The starting design was a nanobody (VHH) of 118 residues, set against a CheW-like domain-containing protein from a Candidatus Parcubacteria bacterium. All structures and outcomes here were predicted by computer, and none was measured.

Target sequence: MPIKVYKFILFHLADELWAMPLLPASQFIACEAITLIPGAPKNVLGLVYHGGKIISLLDTSGILSVRAKRANSRTCLVFDYQGDYYGLEVDSGNNTVKSKKIFTDRKKKNFNKYIKINKNKVYILDIETLWQQVKIYD

Starting nanobody: QVQLVESGGGLVRPGGSLRLSCAASGSISNIVARGWYRQAPGKQRELVARIFGRFMIRYADSVKGRFTISRDNAKNAVYLQMNSLKPEDTAVYYCNAVQFTKKPEEYWGQGTQVTVSS

Predicted structure:
Amino acid sequence: MPIKVYKFILFHLADELWAMPLLPASQFIACEAITLIPGAPKNVLGLVYHGGKIISLLDTSGILSVRAKRANSRTCLVFDYQGDYYGLEVDSGNNTVKSKKIFTDRKKKNFNKYIKINKNKVYILDIETLWQQVKIYD
Amino acid sequence: QVQLVESGGGLVRPGGSLRLSCAASGSISNIVARGWYRQAPGKQRELVARIFGRFMIRYADSVKGRFTISRDNAKNAVYLQMNSLKPEDTAVYYCNAVQFTKKPEEYWGQGTQVTVSS
């Protein structure tokens, strides 16, 4: 039987390392020329036009309830989710990694899965949990 | 360039249900938001439900728990399931879409009448 191997792309946010499941078209870009959309959801910073695609840029630090460092340049993790392009504003990009095991931190309600890298917990930004946080907004 | 056509309106008794549909045609690429608005006689048009992208949804407080917006990308359609209808829901319901090419542009359907009456 094949051994299941999970792939993640890593990023830095709020002095922490995070993992996201590796999705189609995942890449880091410099975020420039953000267009504001009146009436857009609170968790959407705006739209970015990049490589012929319209990217909905998400407020990652707001969604995760963490304080992001403000750098001179903006880094965005772009990915394709179910046919639409999204971007997460992050502090910086990092490597892709593979992991054979995903752990659960039962003390946390949201974003409670993690992988281990050099014995350190690296929490997973689970896409389904992300969308539960932003799906209905005021 | 975007044409929106509503259907599914009608007369229904209080407590009943209706499902509205909105088909989009024409130059429909880069639609970033779709929604339903309503206007009762003598009142301003108000938001009922709006979906941004594929997943991000906003409802008016007066319809939360009773109405559900959804979309079908293959059919270029948006739906409004309206349950537990009340006389206060009586209005013309309009489909809306926001398209982003260089700037946001709004498009509206012609509306469909919903009447909730005993």

Numbering is sequential along each chain and follows no antibody scheme. The nanobody leaned mostly on CDR2, whose Phe52, Phe55 and Met56 covered hydrophobic target residues including Pro41, Val44 and Trp131. In the same loop, Arg54 formed a salt bridge with target Asp84, and Ile57 hydrogen-bonded to the backbone near the target's C-terminus. CDR1 and CDR3 lay over target Thr35, Ile37, Leu47 and Ile54.

Each round made one or more swaps in the nanobody and compared the variant with the reference, meaning the best design up to that point.

## Round 1

Met56Leu replaced a CDR2 side chain that touched target Pro41, Val44, Val134 and Tyr137. Next to the reference, the variant was predicted to bind worse, and it was dropped. It could not be placed reliably on the target, so no contacts explained the loss.

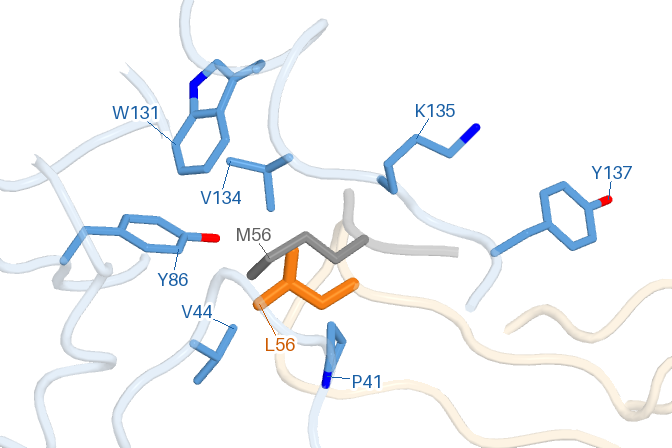
Met56Leu near target Pro41, Val44 and Val134, with the old side chain gray, the new one orange and target residues blue. These views use one predicted model apiece and draw its polar contacts as dashes; the text goes by what most predictions agree on, which may be fewer bonds.

## Round 2

Gly53Thr and Phe55Arg were combined with Met56Leu in CDR2. Gly53 had no lasting contact, Phe55 lay against target Tyr81 and Trp131, and Met56 sat as before. Together the swaps favored predicted binding, and the variant became the reference.

Thr53 met target Asp84 and hydrogen-bonded to target Tyr86. Arg55 stayed against target Trp131 and formed a salt bridge with Glu128, while Leu56 nestled among target Val44, Leu58 and Tyr86. The new polar contacts may have seated the loop so that leucine fitted, although this round could not apportion the credit.

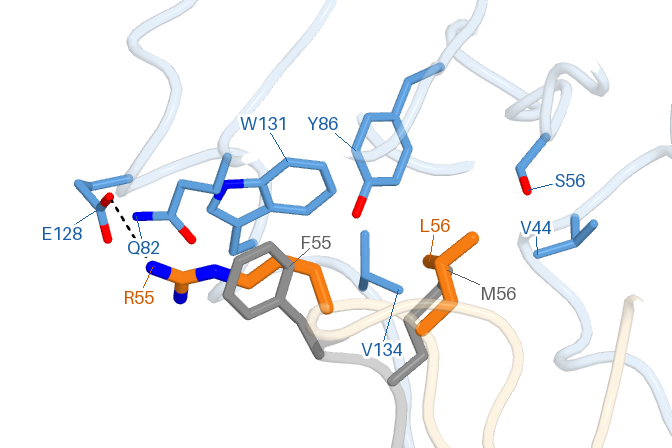
Met56Leu and Phe55Arg with target Val44, Tyr86, Glu128 and Trp131.

## Round 3

Arg54Thr altered a CDR2 residue whose backbone hydrogen-bonded to target Asp84. Put simply, the binder was predicted to stick less tightly, and Arg54 was kept. Thr54 only grazed target Gln82 and Asp84. A long, positive side chain probably suited this acidic spot better than a short, branched one.

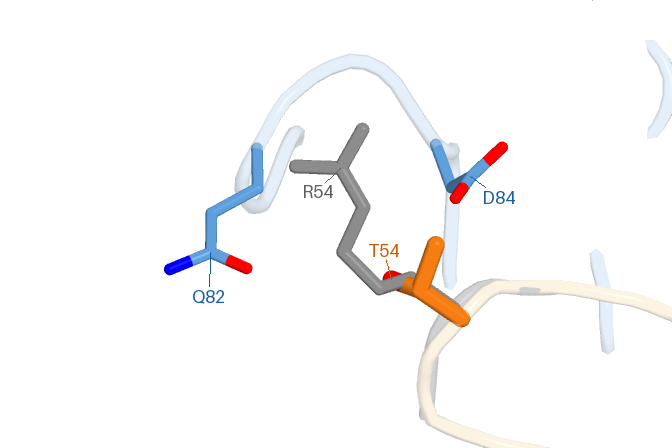
Arg54Thr beside target Gln82 and Asp84.

## Round 4

Leu56Phe, Ile57Leu and Tyr59Phe all fell in CDR2. Leu56 occupied the hollow formed by target Val44, Leu58 and Tyr86, and Ile57 brushed target Pro41 and Ile136. Tyr59 touched target Ile136 and Tyr137, with a backbone hydrogen bond to the former. The variant's computed binding was far weaker than that of the reference, and it was discarded. No dependable pose emerged. Phenylalanine may have crowded the hollow, but its effect was not isolated.

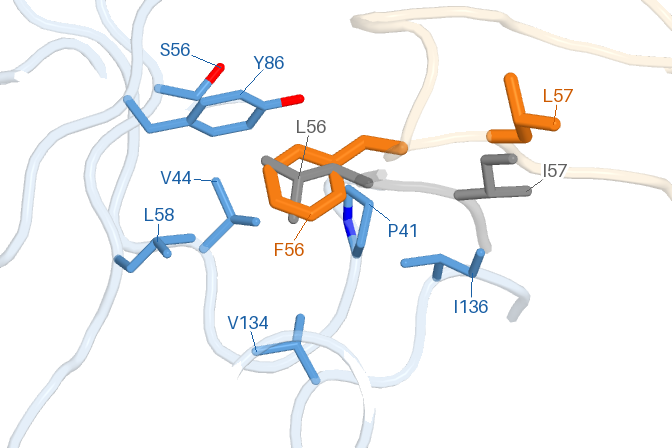
Leu56Phe and Ile57Leu with target Pro41, Val44, Leu58 and Tyr86.

## Round 5

Arg50Tyr, Phe52Lys and Tyr59Phe came next. Arg50 hydrogen-bonded to the backbone of target Pro38 and touched Gly39, Phe52 covered target Ile37 and Gly39 through Pro41, and Tyr59 lay along target Ile136 and Tyr137. With these swaps in the binder, predicted affinity fell steeply, and the reference stood. The placement was too uncertain to interpret, though losing the arginine's hydrogen bond or putting a charge on a nonpolar loop could have contributed.

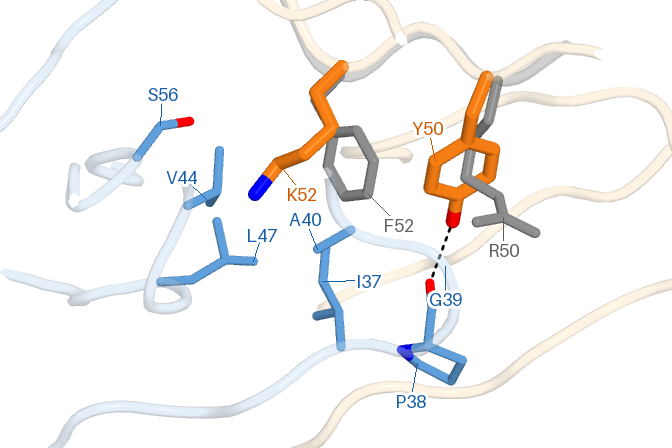
Phe52Lys and Arg50Tyr with target Ile37, Pro38, Gly39 and Ala40.

## Round 6

Leu56Asn and Ile57Phe changed the leucine in the target's hollow and the neighbor that skimmed target Pro41 and Ile136. With both in place, the binder was modelled as binding far more loosely, and neither was retained. Again there was no trustworthy pose. A polar amide would be a poor match for target Val44 and Leu58, but the larger ring at binder position 57 might also have interfered.

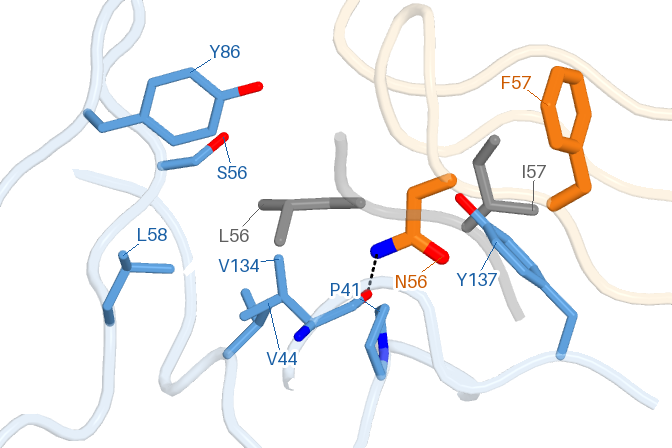
Leu56Asn and Ile57Phe with target Pro41, Val44, Leu58 and Tyr86.

## Round 7

Phe52Leu, Arg54Lys and Arg58Lys were conservative CDR2 swaps. Phe52 covered the target loop from Ile37 to Pro41, and the Arg54 backbone bonded to target Asp84. Arg58 touched target Gly39 and Pro41, hydrogen-bonded to the Ala40 backbone and paired with Asp138. Compared with the reference, the variant was predicted to bind better, and all three swaps were carried forward.

Leu52 touched target Ala40, and Lys58 retained target Pro41 and the Asp138 salt bridge. Lys54 kept the backbone bond and added a hydrogen bond to the backbone of target Gln82. Smaller side chains of similar character may have eased the fit, but no single swap could be credited.

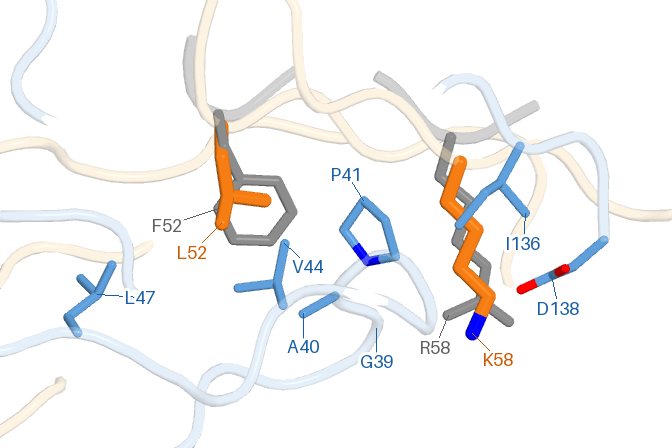
Arg58Lys and Phe52Leu with target Ala40, Pro41 and Asp138.

## Round 8

Val32Glu, Leu56Thr and Pro104Val spanned the three CDRs. Val32 touched target Leu47 and Ile54, Leu56 filled its hollow, and Pro104 met target Thr35. The combination strongly disfavored predicted binding and was set aside. No credible complex was obtained. Bringing a charge and a hydroxyl onto hydrophobic surfaces was a plausible cause, as was freeing the CDR3 backbone.

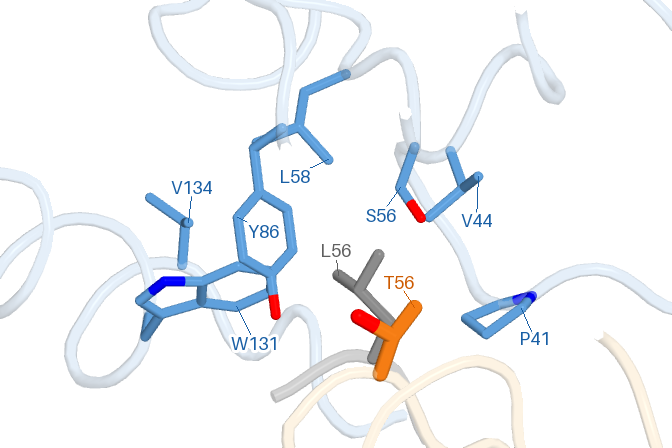
Leu56Thr with target Val44, Leu58 and Tyr86.

## Round 9

Arg55Lys and Glu106Leu replaced residues resting on target Trp131 and Pro38, respectively. In short, the binder was expected to stick about as before, and the reference was unchanged. Lys55 lay among target Tyr81, Tyr86 and Trp131, while Leu106 still met target Pro38. Either long, positive side chain seemed able to lie against this aromatic cluster.

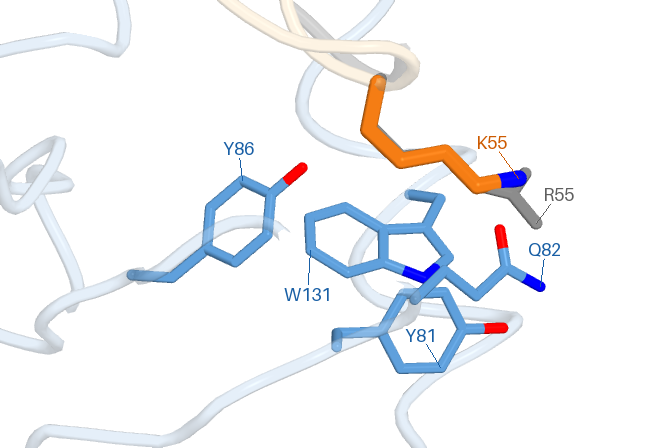
Arg55Lys with target Tyr81, Tyr86 and Trp131.

## Round 10

Glu106Leu was then tested alone, at the CDR3 position touching target Pro38. Computed binding was on par with that of the reference, so Glu106 stayed. Leu106 made only glancing contact with the proline. The position appeared peripheral, and the result suggested that Arg55Lys had also been roughly neutral.

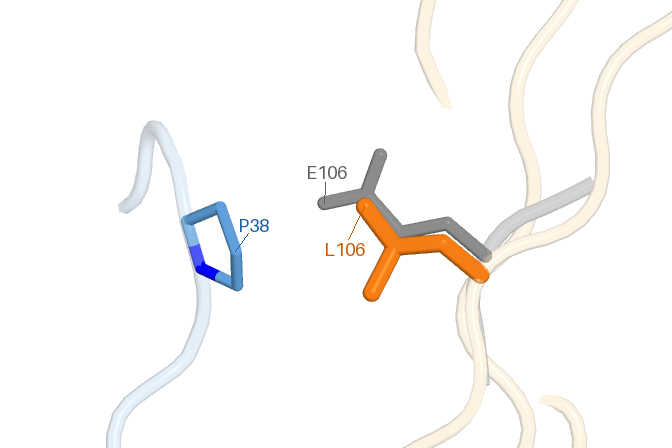
Glu106Leu beside target Pro38.

## Round 11

Asn30Val and Leu52Ser replaced residues touching target Ile54 and Ala40, respectively. When both were introduced, predicted affinity dropped, and they were not kept. The nanobody took a different pose, with Val30 on target Pro38 and Ser52 just reaching target Thr35. Losing the hydrophobic side chain at binder position 52 may have unseated CDR2, though either swap could have caused the move.

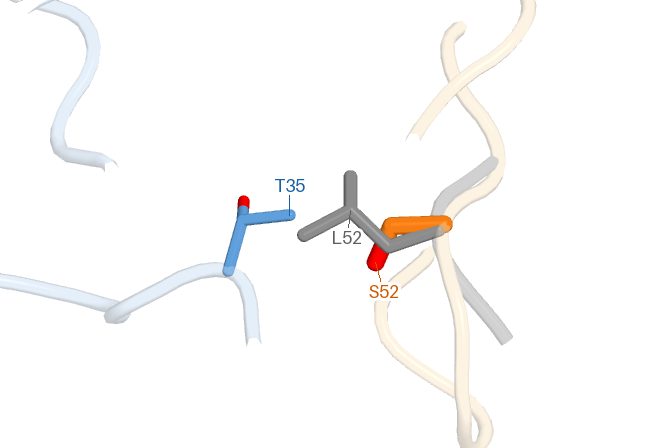
Leu52Ser near target Thr35, with the old binder laid onto the new pose.

## Round 12

Leu56Met restored the starting residue where leucine touched target Val44, Leu58 and Tyr86. With methionine back, the binder was predicted to bind more loosely, and Leu56 remained. Met56 kept target Val44 and Tyr86 but met Ser56 instead of Leu58, and binder Arg50, Lys58 and Glu106 each lost contact with part of the target's Pro38 to Pro41 loop. Given round 1, leucine's advantage apparently depended on the surrounding swaps.

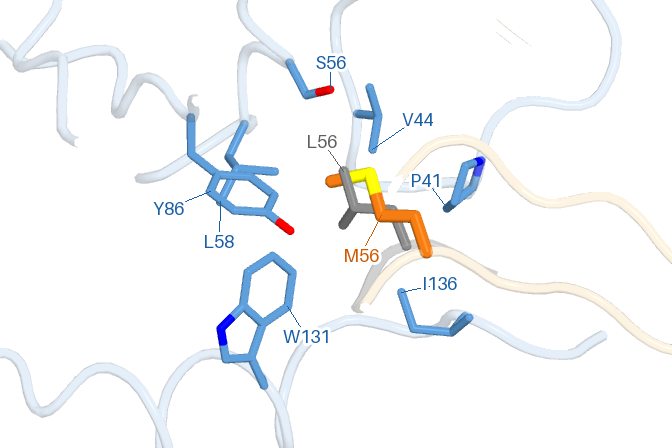
Leu56Met with target Val44, Ser56, Leu58 and Tyr86.

## Round 13

Lys54Phe, Lys58Tyr and Phe100Tyr were made together. Lys54 hydrogen-bonded to target Gln82 and Asp84, Lys58 touched target Pro41 and paired with Asp138, and Phe100 met target Thr35. Against the reference, the variant bound worse in the prediction and was dropped. Phe54 lost the hydrogen bonds, Tyr58 traded the salt bridge for contact with target Tyr137, and Tyr100 reached target Tyr49 and Ile54. Removing positive charges near the target's aspartates probably outweighed the new packing.

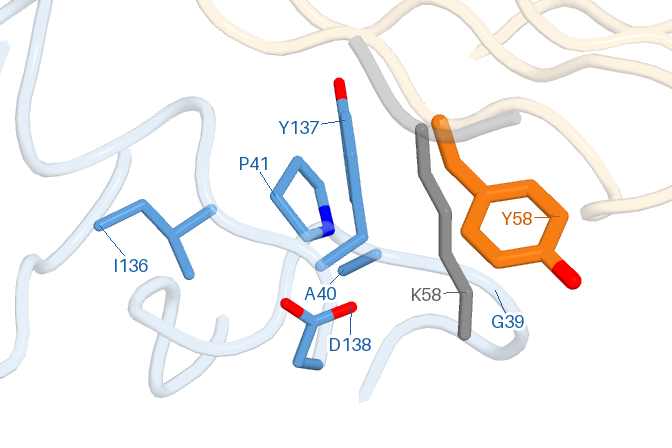
Lys58Tyr with target Pro41, Tyr137 and Asp138.

## Round 14

Leu52Asp and Leu56Ile changed the leucines lying on target Ala40 and in the hollow. The pair had a neutral influence on predicted binding and was not adopted. The pose was different, however: Asp52 scarcely reached target Thr35, and Ile56 held no consistent contact. The tie therefore said little about whether the original site tolerated these residues.

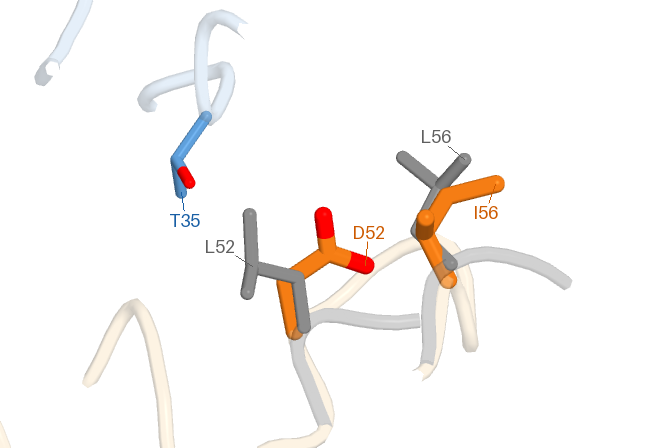
Leu56Ile and Leu52Asp with target Thr35, the old binder laid onto the new pose.

## Round 15

Thr53Gly removed the side chain that met target Asp84 and hydrogen-bonded to target Tyr86. The binder was predicted to stick far less tightly, and Thr53 was retained. Gly53 hardly touched the aspartate. Although neighboring residues found new contacts, binder Leu56 lost target Leu58, and framework Arg71 lost its salt bridge to target Asp84. This single reversal suggested that threonine both anchored the loop and held its shape.

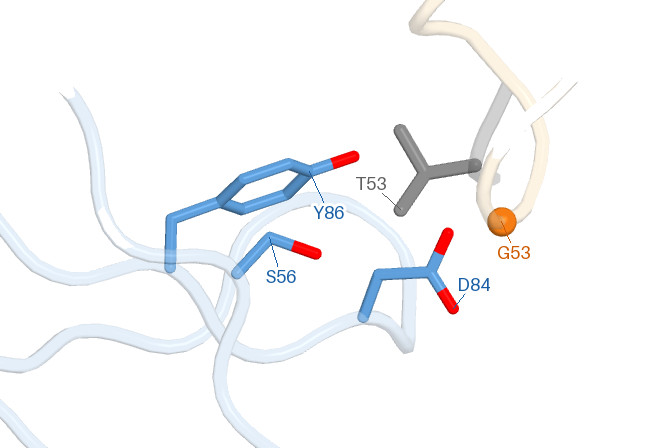
Thr53Gly with target Asp84 and Tyr86.

## Round 16

Val32Ala trimmed a CDR1 side chain touching target Leu47 and Ile54. The variant's modelled binding was stronger than that of the reference, which it replaced. Ala32 kept only target Ile54. Binder Leu52 moved from target Ala40 to Val44, Arg55 gained target Tyr86, and contacts with target Tyr137 were lost. The smaller residue may have let CDR2 settle more snugly.

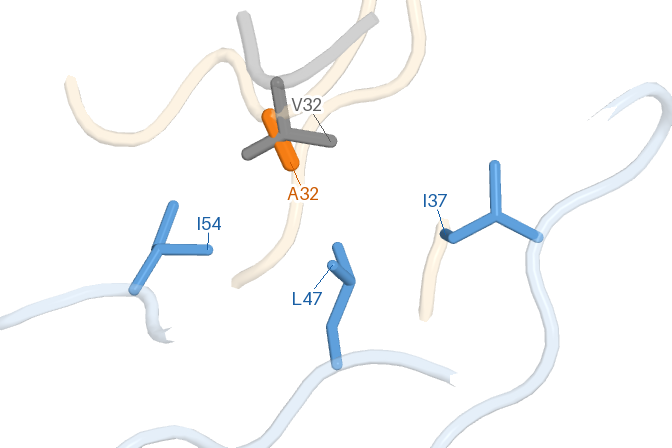
Val32Ala with target Ile37, Leu47 and Ile54.

## Round 17

Ala32Tyr put a large ring where alanine touched target Ile54. Predicted affinity fell sharply, and Ala32 stayed. Tyr32 still met the same isoleucine, so the contacts did not explain the loss. The order of alanine, then valine, then tyrosine pointed to limited room.

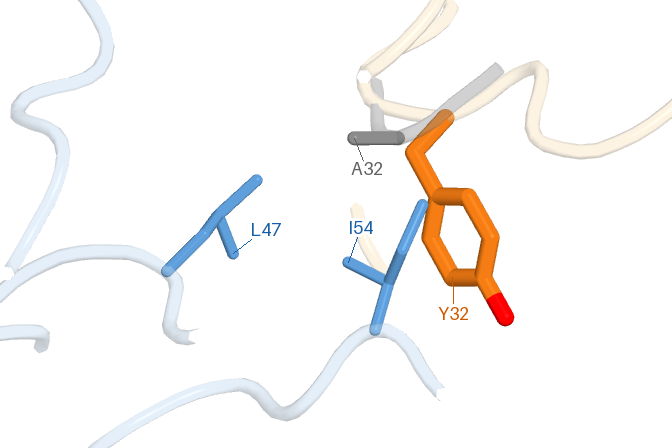
Ala32Tyr with target Leu47 and Ile54.

## Round 18

Asn30His and Val98Ile changed a CDR1 residue on target Ile54 and a CDR3 residue that only brushed target Ile37. Once both were in place, the binder was predicted to bind more tightly, and it became the reference. His30 reached target Tyr49 as well as Ile54, and Ile98 lay against target Ile37 and Pro38. Both larger side chains seemed to fill spare space, though their contributions were not separated.

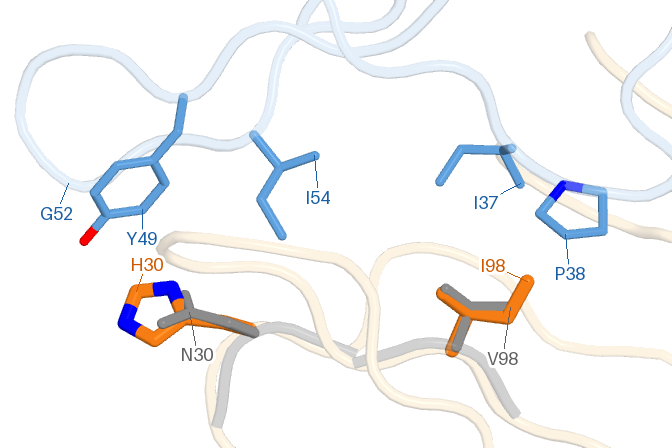
Asn30His and Val98Ile with target Ile37, Pro38, Tyr49 and Ile54.

## The final design

The round 18 variant was the best overall, with a confidently modelled interface and far better predicted binding than the start. It carried Asn30His, Val32Ala, Phe52Leu, Gly53Thr, Arg54Lys, Phe55Arg, Met56Leu, Arg58Lys and Val98Ile.

Final nanobody: QVQLVESGGGLVRPGGSLRLSCAASGSISHIAARGWYRQAPGKQRELVARILTKRLIKYADSVKGRFTISRDNAKNAVYLQMNSLKPEDTAVYYCNAIQFTKKPEEYWGQGTQVTVSS

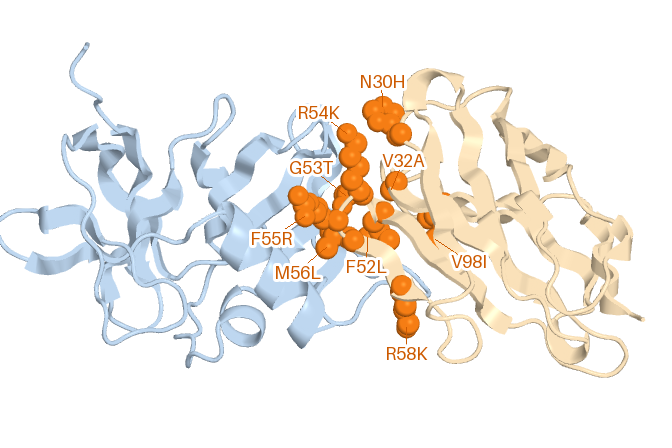
The whole final complex, with the target pale blue, the binder pale orange and side chains that differ from the start as orange spheres.

## What the target wanted

The predictions favored an interface centered on CDR2. The best-supported choices were threonine at binder position 53, hydrogen-bonded to target Tyr86, and, in that setting, leucine at 56 against target Val44, Leu58 and Tyr86. Long, positive side chains suited binder position 54, near target Gln82 and Asp84, and position 55, on target Trp131. The final design also had Leu52 and Lys58 on target Pro41, Arg50 bonded to the target's Pro38 backbone, and Arg71 paired with target Asp84.

Around target Ile37, Tyr49 and Ile54, the predictions favored a small residue at binder position 32 and, as a pair, His30 and Ile98, with Phe100 spread across that surface. Binder position 106 mattered little.

They disfavored glycine at binder position 53, threonine at 54 and bulk at 32. Polar or aromatic residues at 56, and polar or charged ones at 52, also looked risky, but appeared only in combined swaps that lost or changed the pose.